How does a small helical binder hold a surface that is greasy in one place and charged all around it? The target is a DUF1425 domain-containing protein from Gammaproteobacteria, and the site lies on its strands. Phe48 and Phe108 offer hydrophobic and aromatic surface. Around them stand acidic Glu46, Glu50 and Glu68 and basic Arg97, Arg107 and Lys110. A binder has to cover the first group without leaving the charges badly matched. It can also hydrogen-bond to the strands through its own backbone.

Every structure and every verdict on binding below is computed, and no experiment stands behind them.

Target sequence: MKRLITMVMLGLLLAGCAMQPPRSELYDREELKVDREVQFGLVVTELFQERLRQPSGDSLLQVAFAVEGRSDTRFGWKVTWFNASGMEVPGVGRGYREARVLPEQNRFFKATAPHPSVESFQLHLREMR

Starting binder sequence: QHHRRYSRRALIAFLLLYDRLQRQLQAAGLAEPPSTVQEFTYEEAKALREKYREIFPEEFPDQ

Here is the predicted structure of the unmutated complex.
Amino acid sequence: MKRLITMVMLGLLLAGCAMQPPRSELYDREELKVDREVQFGLVVTELFQERLRQPSGDSLLQVAFAVEGRSDTRFGWKVTWFNASGMEVPGVGRGYREARVLPEQNRFFKATAPHPSVESFQLHLREMR
Amino acid sequence: QHHRRYSRRALIAFLLLYDRLQRQLQAAGLAEPPSTVQEFTYEEAKALREKYREIFPEEFPDQ
């Protein structure tokens, strides 16, 4: 009797794991934070960074990412920028930007750092209420 | 042309290239400054890629 209950519970756990969003090496990156609530409605499928050289001779960090909708999902996204000391470099519009993705829809986002001193970033996706 | 599909990676790579090309056009007085935050649907990114391929064919070699 206890063995049967244990096997049923184990089977449910395995089925539950198969129902969860697939793990991605992107989600292990320190720069990416996607709240659990958002992950059921979308998947971040790409996250890239590159420096854009300016005519002045310095460069700005650029971040681009892609999402694919699992359901009709409203979310907020924000890039926080950091200098070499790990201190935040403030930009214009420091709040979350609102976005929406439909089932199976792909959307692409790009943000450019406000200052050449930016060396790293954090991208945060949260549920919009 | 409407049936061509690009991978997500190909479109993101283009969107990063697009900023450099837009700045070249801006420097020549032919475009407005690029926005610091941008978002695109798949179809918008595809359409923009096709437009910039016509303007800068050397950046998009035909295969």
């Amino acid at each position: 009797m206890k063995r049967l209950i244990t096997m049923v519970m184990l089977g449910l756990l395995l089925a539950g794991c198969a129902m969860q969003p697939p793990r991605s090496e992107l989600y292990d990156r320190e720069e990416l934070k996607v709240d659990r609530e958002v992950q059921f409605g979308l998947v971040v499928t790409e996250l890239f960074q590159e420096r854009l050289r300016q005519p002045s001779g310095d460069s700005l960090l650029q971040v681009a990412f892609a999402v694919e909708g699992r359901s009709d999902t409203r979310f907020g996204w924000k890039v926080t920028w950091f200098n070499a000391s790990g201190m935040e470099v403030p930009g214009v519009g420091r709040g979350y930007r609102e976005a929406r993705v439909l089932p199976e829809q792909n959307r692409f986002f790009k943000a450019t750092a406000p200052h050449p001193s930016v060396e790293s970033f954090q991208l945060h996706l949260r549920e919009m209420r | 042309q409407h049936h061509r599909r690009y991978s997500r990676r190909a479109l993101i790579a283009f969107l990063l290239l697009y900023d450099r090309l837009q700045r070249q056009l801006q420097a020549a007085g032919l475009a407005e400054p690029p926005s610091t935050v941008q978002e695109f649907t798949y179809e918008e990114a595809k359409a923009l890629r096709e437009k910039y391929r016509e303007i800068f064919p050397e950046e998009f070699p035909d295969q």

The starting binder lays its first helix across the site, with Arg8, Arg9, Leu11, Ile12, Leu15, Leu16 and Asp19 all in contact. A short strand, residues 37 to 41, runs beside target residues 107 to 110. This design is the first incumbent, and a variant replaces it only by coming out ahead in the prediction.

## Leu15Ala

Binder Leu15, in the first helix, rests its side chain against target Phe108, while its backbone hydrogen-bonds to Lys110. What happens when this mutation cuts the side chain down to a single methyl group?

Predicted binding is much weaker, so the incumbent stays. The model no longer settles on a reliable placement, and no new contacts can be read. Alanine is probably too small to cover Phe108 as leucine does.

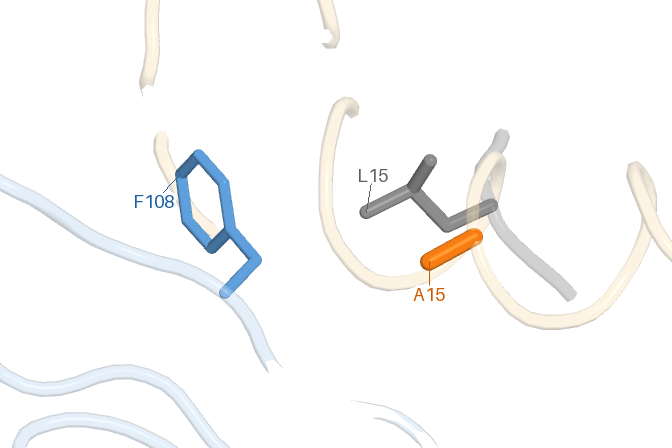
Close-up of Leu15Ala beside target Phe108, with the old side chain gray, the new one orange and the target's residues blue. Only one of the repeated predictions is pictured each time, with dashes for its possible hydrogen bonds; a bond that most other predictions lack is treated as absent in the text.

## Arg23Gln

Arg23 sits further along the same helix, where it lies against target Leu52. Does it matter if the charge goes and a shorter, neutral polar side chain takes over?

Predicted binding is essentially unchanged, and the incumbent is kept. Gln23 still lies against Leu52, which may be why the positive charge is not missed.

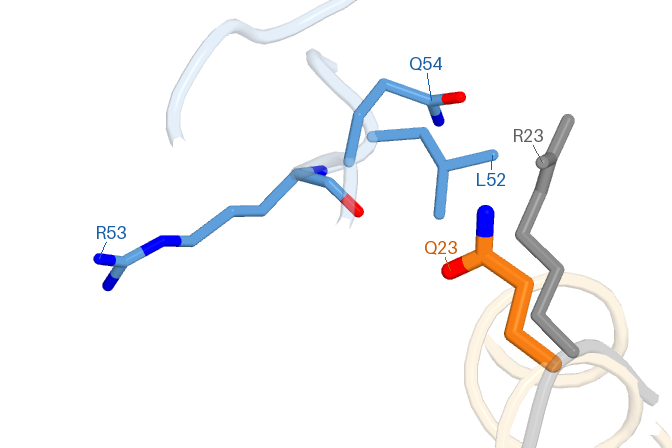
Close-up of Arg23Gln with target residues Leu52, Arg53 and Gln54.

## Phe40Tyr + Ala45Ser

Phe40, in the binder's strand, shares a backbone-to-backbone hydrogen bond with target Phe108. Ala45, in the second helix, only grazes Phe108. Would a hydroxyl group at each position help?

The variant comes out behind in the prediction, and the incumbent stands. Tyr40 keeps the backbone bond and adds contact with Lys110, and Ser45 now meets Phe108. Nearby, however, Thr36 loses its backbone bond to Thr112 and Val37 loses Trp77 and Arg97, although Gln38 picks up contacts with those last two. The losses beside the strand may outweigh the gains, but the two mutations can't be told apart.

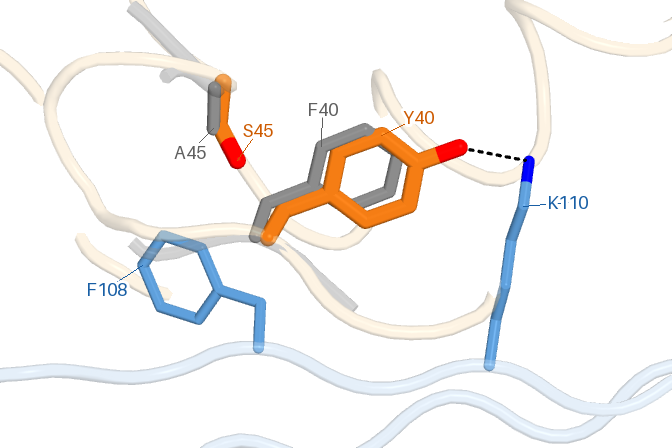
Close-up of Phe40Tyr and Ala45Ser with target residues Phe108 and Lys110.

## Arg8Glu + Glu39Met

Arg8 forms a salt bridge with target Glu68, hydrogen-bonds to Thr45 and touches Glu46, Asn106 and Phe108. Glu39, in the strand, pairs with Arg107 and lies against Phe109. What if the first charge is reversed and the second removed?

The modelled interaction gets weaker, and the incumbent remains. Glu8 keeps Thr45 and Phe108 but now stands near Glu46 and Glu68, while Met39 touches Trp77 and Phe109 without the Arg107 salt bridge. Repulsion between like charges and the lost pairing are both plausible causes; their shares are unknown.

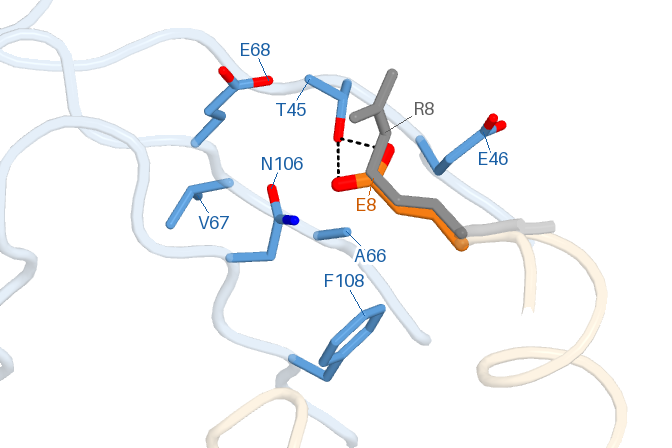
Close-up of Arg8Glu with target residues Thr45, Glu46, Ala66, Val67, Glu68, Asn106 and Phe108.

## Arg9Leu

Arg9 reaches target Glu46 through a salt bridge and also lies against Phe48. Can a purely hydrophobic side chain do the job?

Predicted binding is about the same, so the incumbent is not replaced. Leu9 gives up Glu46 but keeps Phe48. Good hydrophobic contact there may make up for the missing salt bridge.

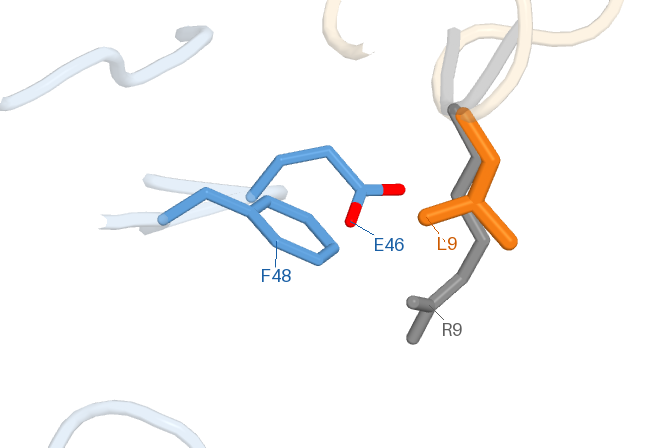
Close-up of Arg9Leu with target residues Glu46 and Phe48.

## Arg9Glu + Leu16Val

Arg9 is tested again from the same incumbent, this time with its charge reversed. Leu16, which lies against target Glu50, becomes the shorter valine. How does the pair fare?

Predicted binding is reduced, and the incumbent holds. Glu9 has only marginal contact with Glu46, while Val16 touches both Phe48 and Glu50. An acid facing an acid is a likely handicap, but the smaller residue 16 could also contribute.

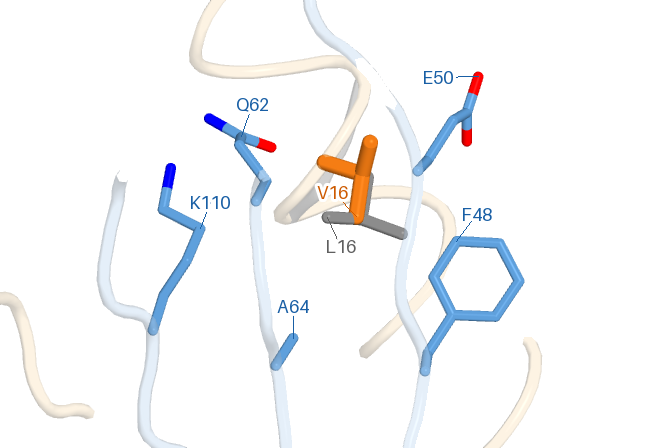
Close-up of Leu16Val with target residues Phe48, Glu50, Gln62, Ala64 and Lys110.

## Thr36Pro + Phe40Trp

Thr36, in the loop before the strand, shares a backbone-to-backbone hydrogen bond with target Thr112. Phe40 does the same with Phe108. Does the site accept a rigid proline and a larger aromatic ring?

It does: predicted binding is improved, and this variant becomes the incumbent. Both backbone bonds survive, and Trp40 adds side-chain contact with Phe108 and Lys110. The broader aromatic surface is a reasonable explanation, although proline's share is not isolated.

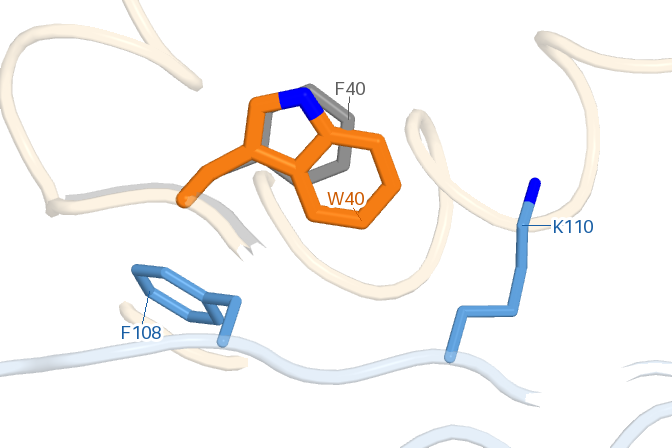
Close-up of Phe40Trp with target residues Phe108 and Lys110.

## Arg9Tyr + Leu11Pro

In the new incumbent, Arg9 still pairs with target Glu46 and touches Phe48, and Leu11 rests against Phe108. What follows from an aromatic residue at 9 and a proline in the middle of the helix?

Predicted binding is far weaker, and the incumbent stays. No dependable placement emerges, so the new contacts are unknown. Proline disrupts helices, which makes it a natural suspect, though Tyr9 was not tried alone.

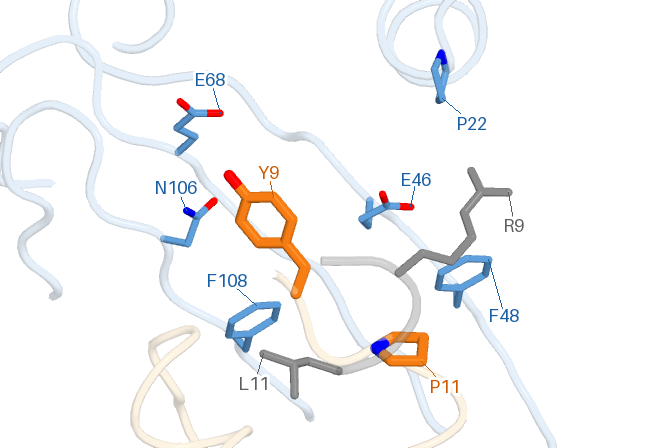
Close-up of Arg9Tyr and Leu11Pro, the variant laid onto the earlier design's pose, with target residues Pro22, Glu46, Phe48, Glu68, Asn106 and Phe108.

## Leu11Ala + Val37Ala

Leu11 covers part of target Phe108, and Val37, at the start of the strand, touches Trp77 and Arg97. How much depends on these two hydrophobic side chains?

A great deal, it seems, for the variant falls far behind in the prediction and the incumbent is retained. Ala11 still reaches Phe108, but Ala37 keeps only Arg97 and loses Trp77. Less hydrophobic surface is the likely cost, not divisible between the two positions.

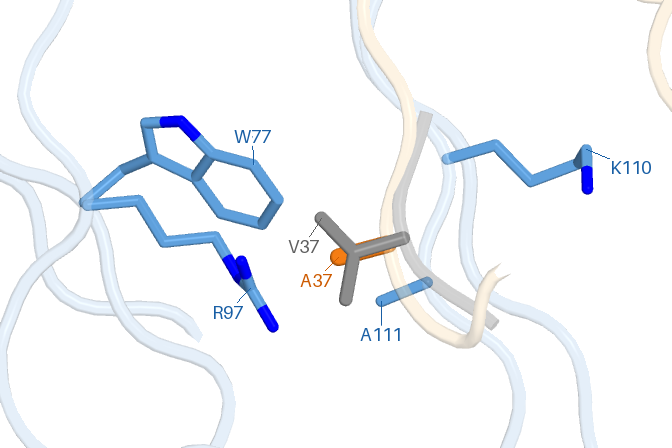
Close-up of Val37Ala with target residues Trp77, Arg97, Lys110 and Ala111.

## Ile12Trp + Gln38Val

Ile12 is surrounded by target Glu46, Phe48, Ala64 and Phe65. Gln38, in the strand, holds Lys110 through a backbone-to-backbone hydrogen bond. Is there room for tryptophan at 12, and does valine suit 38?

The modelled interaction becomes much weaker, leaving the incumbent in place. The model commits to no particular placement. Tryptophan may simply be too large for the space isoleucine fills, but the effect of Val38 remains unseparated.

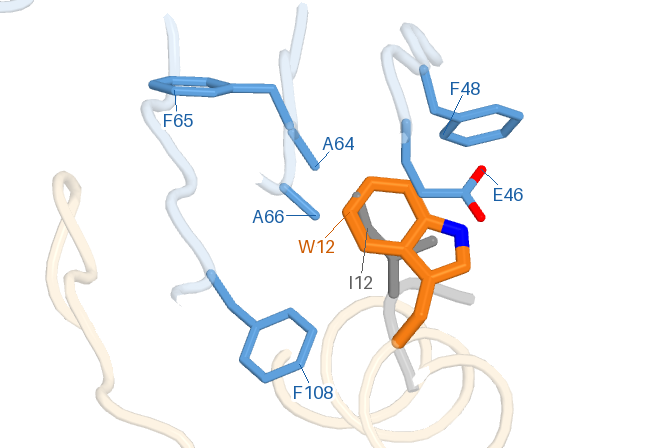
Close-up of Ile12Trp with target residues Glu46, Phe48, Ala64, Phe65, Ala66 and Phe108.

## Asp19Tyr + Arg23Gln

Asp19 has a salt bridge with target Lys110, a hydrogen bond to Gln62 and contact with Leu52. Arg23 touches Leu52 and hydrogen-bonds to Gln54. Is it wise to trade the acid for an aromatic ring while Arg23Gln returns?

Predicted binding is stronger, and the variant is the new incumbent. Tyr19 lies against Leu52, Lys110 and Thr112, and Gln23 keeps Gln54. Arg8 gains a salt bridge with Glu46 but loses Asn106, and Leu15 loses its backbone bond to Lys110. Tyrosine's larger surface may repay the lost charge pair. Arg23Gln changed little by itself in the starting design, which points towards Tyr19 without proving it.

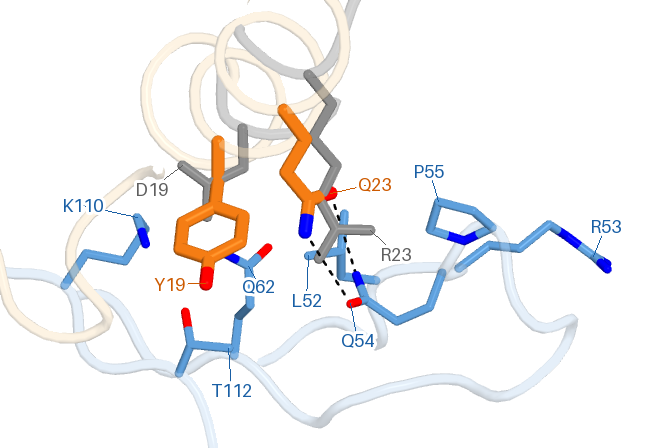
Close-up of Asp19Tyr and Arg23Gln with target residues Leu52, Arg53, Gln54, Pro55, Gln62, Lys110 and Thr112.

## Arg8Gln + Leu11Glu

Arg8 now has salt bridges with both target Glu46 and Glu68, besides touching Thr45 and Phe108. Leu11 rests against Phe108. Can the helix spare the positive charge at 8 and take a negative one at 11?

Predicted binding is greatly reduced, and the incumbent survives. The complex has no trustworthy modelled arrangement. A charged residue is a poor partner for Phe108, and neutral Gln8 cannot form salt bridges; either could be responsible.

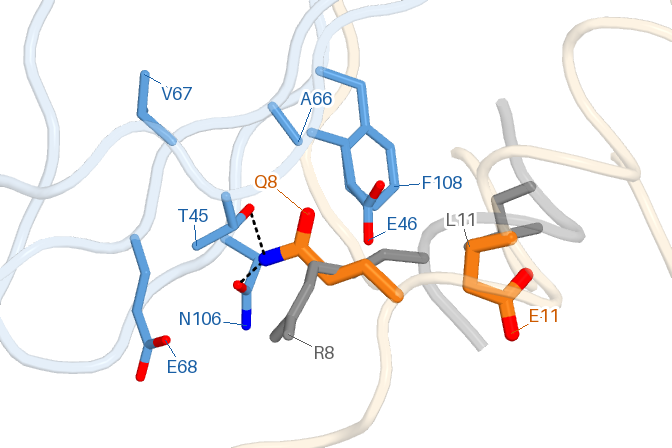
Close-up of Arg8Gln and Leu11Glu with target residues Thr45, Glu46, Ala66, Val67, Glu68, Asn106 and Phe108.

## Gln38Tyr

Gln38 meets target Lys110 through the backbone alone. Would an aromatic side chain here add something useful?

The variant comes out behind in the prediction, so the incumbent continues. Yet Tyr38 keeps the backbone bond and adds side-chain contact with Lys110, and Leu16 gains a backbone hydrogen bond to Gln62. These contacts do not explain the decline.

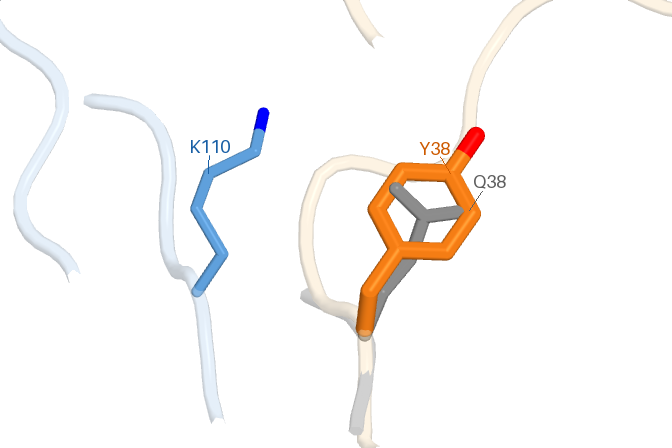
Close-up of Gln38Tyr with target residue Lys110.

## Leu16Phe

In the incumbent, Leu16 touches target Glu50, Gln62 and Ala64 from the first helix. What does a larger, aromatic side chain do in its place?

The modelled interaction gets stronger, and the variant takes over as the incumbent. Phe16 touches Phe48, Gln49, Glu50, Gln62, Val63, Ala64 and Lys110, although Arg9 loses its salt bridge with Glu46. The wider hydrophobic coverage probably accounts for the gain, and here a single mutation is responsible.

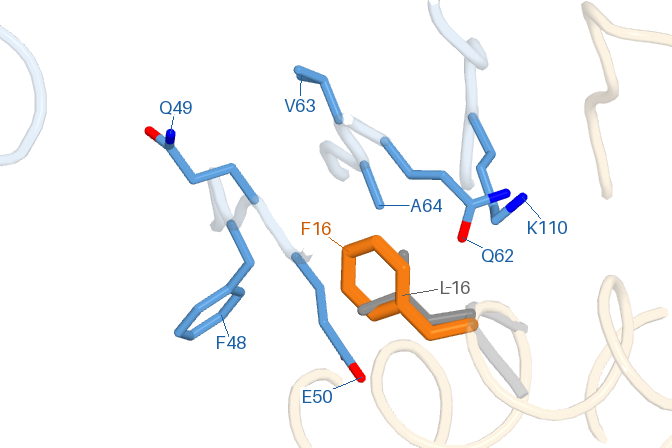
Close-up of Leu16Phe with target residues Phe48, Gln49, Glu50, Gln62, Val63, Ala64 and Lys110.

## Pro36Asn

Pro36 keeps the loop's backbone-to-backbone hydrogen bond with target Thr112. Does a flexible polar residue serve as well?

Predicted binding is weaker, and the incumbent is kept. Asn36 preserves that bond and even adds side-chain contact with Thr112, so the contacts give no reason for the loss. Proline's stiffness may help hold the loop in shape.

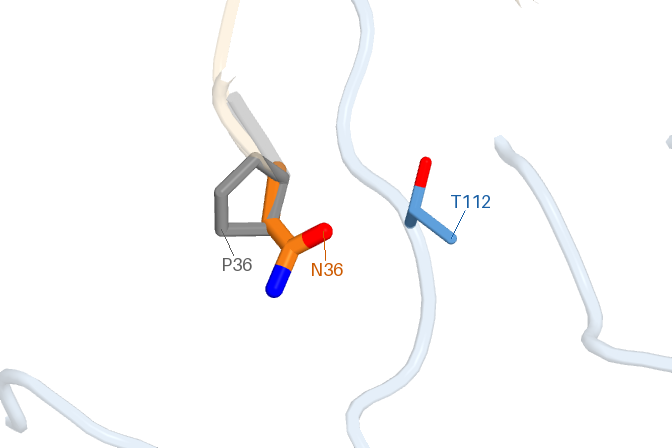
Close-up of Pro36Asn with target residue Thr112.

## Tyr19Pro + Arg20Asn

Tyr19 covers target Leu52, Gln62 and Thr112, and neighboring Arg20 also touches Leu52. What happens if proline enters the helix here and Arg20 is shortened?

Predicted binding drops sharply, and the incumbent stands. Pro19 retains only Leu52, and Asn20 has slight contact with Leu52 and Arg53. Phe16 loses Val63 and Lys110, and Arg8 comes near target Arg23, a like charge; Leu15 does regain its backbone bond to Lys110. A disturbed helix would fit these scattered changes, though Asn20 may add to the harm.

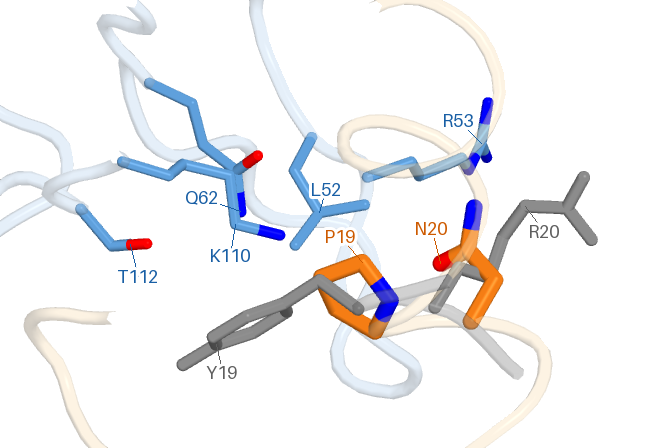
Close-up of Tyr19Pro and Arg20Asn with target residues Leu52, Arg53, Gln62, Lys110 and Thr112.

## Arg8Asn + Phe16Glu

Arg8 pairs with target Glu46 and Glu68, and Phe16 spreads over seven residues from Phe48 to Lys110. Could polar contacts replace both?

The variant lands far behind in the prediction, and the incumbent remains. Asn8 hydrogen-bonds to Asn106 and touches Phe108, while Glu16 faces Glu50, a like charge. Tyr19 gains a hydrogen bond to Thr112 but loses Gln62, Arg20 gains a salt bridge with Glu50, and Ala27 reaches Pro55. These gains apparently do not repay the lost hydrophobic cover and charge pairing.

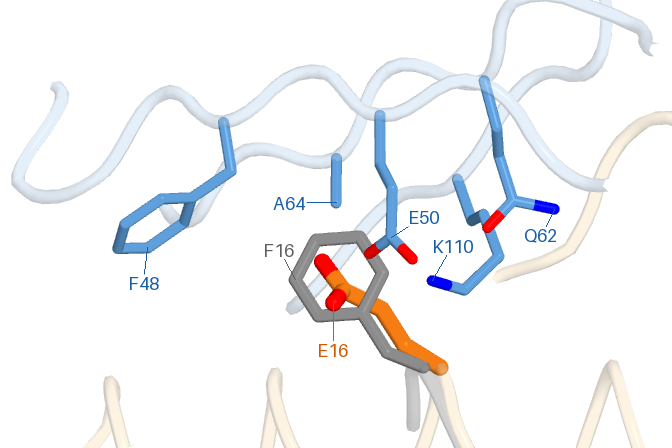
Close-up of Phe16Glu, the old binder laid onto the new pose, with target residues Phe48, Glu50, Gln62, Ala64 and Lys110.

## Leu15Phe + Phe16Leu

Leu15 rests against target Phe108, while Phe16 covers the patch around Phe48 and Ala64. Does it matter which of these neighbors carries the ring?

It matters greatly: predicted binding is far weaker, and the incumbent holds. No placement is reliable enough to read contacts from. Leu16 worked acceptably in the previous incumbent, so an oversized Phe15 is the likelier problem.

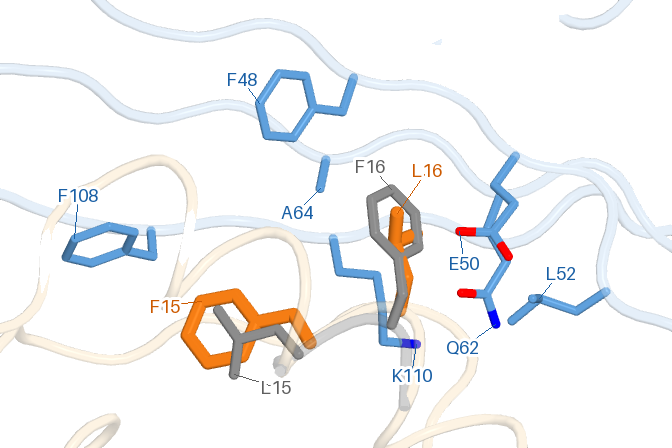
Close-up of Leu15Phe and Phe16Leu with target residues Phe48, Glu50, Leu52, Gln62, Ala64, Phe108 and Lys110.

## Phe16Leu + Trp40Leu

Phe16 covers its broad patch, and Trp40 lies against target Phe108 and Lys110 while its backbone bonds to Phe108. Can leucine stand in for both rings?

The modelled interaction is much weaker, so the incumbent is not displaced. Once more the model finds no convincing arrangement. Both mutations give up aromatic surface, the probable cost. Because Leu16 alone was tolerable before, Leu40 may carry much of it.

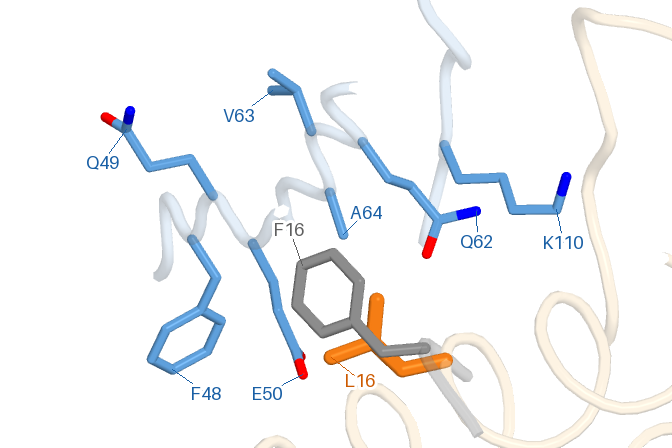
Close-up of Phe16Leu with target residues Phe48, Gln49, Glu50, Gln62, Val63, Ala64 and Lys110.

## What this target wants from a binder

The overall best is the incumbent set by Leu16Phe, which also carries Thr36Pro, Phe40Trp, Asp19Tyr and Arg23Gln. Its predicted binding is far stronger than that of the starting design.

Final binder sequence: QHHRRYSRRALIAFLFLYYRLQQQLQAAGLAEPPSPVQEWTYEEAKALREKYREIFPEEFPDQ

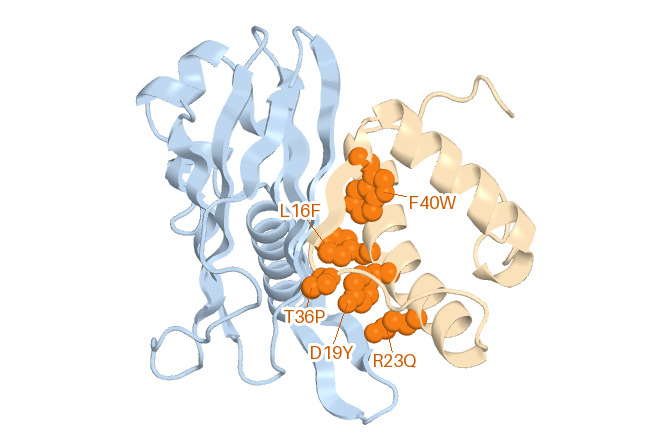
The whole final complex, with the target pale blue, the binder pale orange and the side chains that differ from the start shown as orange spheres.

What do the predictions favor? First, a hydrophobic helix face of fitted sizes. Leucine suits position 15, where alanine alone is very costly, and phenylalanine beats leucine at 16. Leucine at 11 and isoleucine at 12 also look worth keeping, though their replacements were only tested in pairs. Tyrosine at 19 belongs to an improving pair, and proline inside the helix appears only in variants that fall far behind.

Next, matched charge. Arginine at 8 faces Glu46 and Glu68, and every variant that replaces it loses ground, always with a second mutation present. Position 9 is more forgiving: leucine does as well as arginine, but glutamate is best avoided near Glu46. Glutamine is adequate at 23.

Finally, a well-kept strand and loop. Tryptophan at 40 arrives in an improving pair, while tyrosine and leucine there sit in losing ones. Glutamine is preferred to tyrosine at 38, and proline to asparagine at 36, for reasons the contacts leave open. Valine at 37, touching Trp77 and Arg97, and glutamate at 39, paired with Arg107, are sensible to retain, with the same caution about paired tests.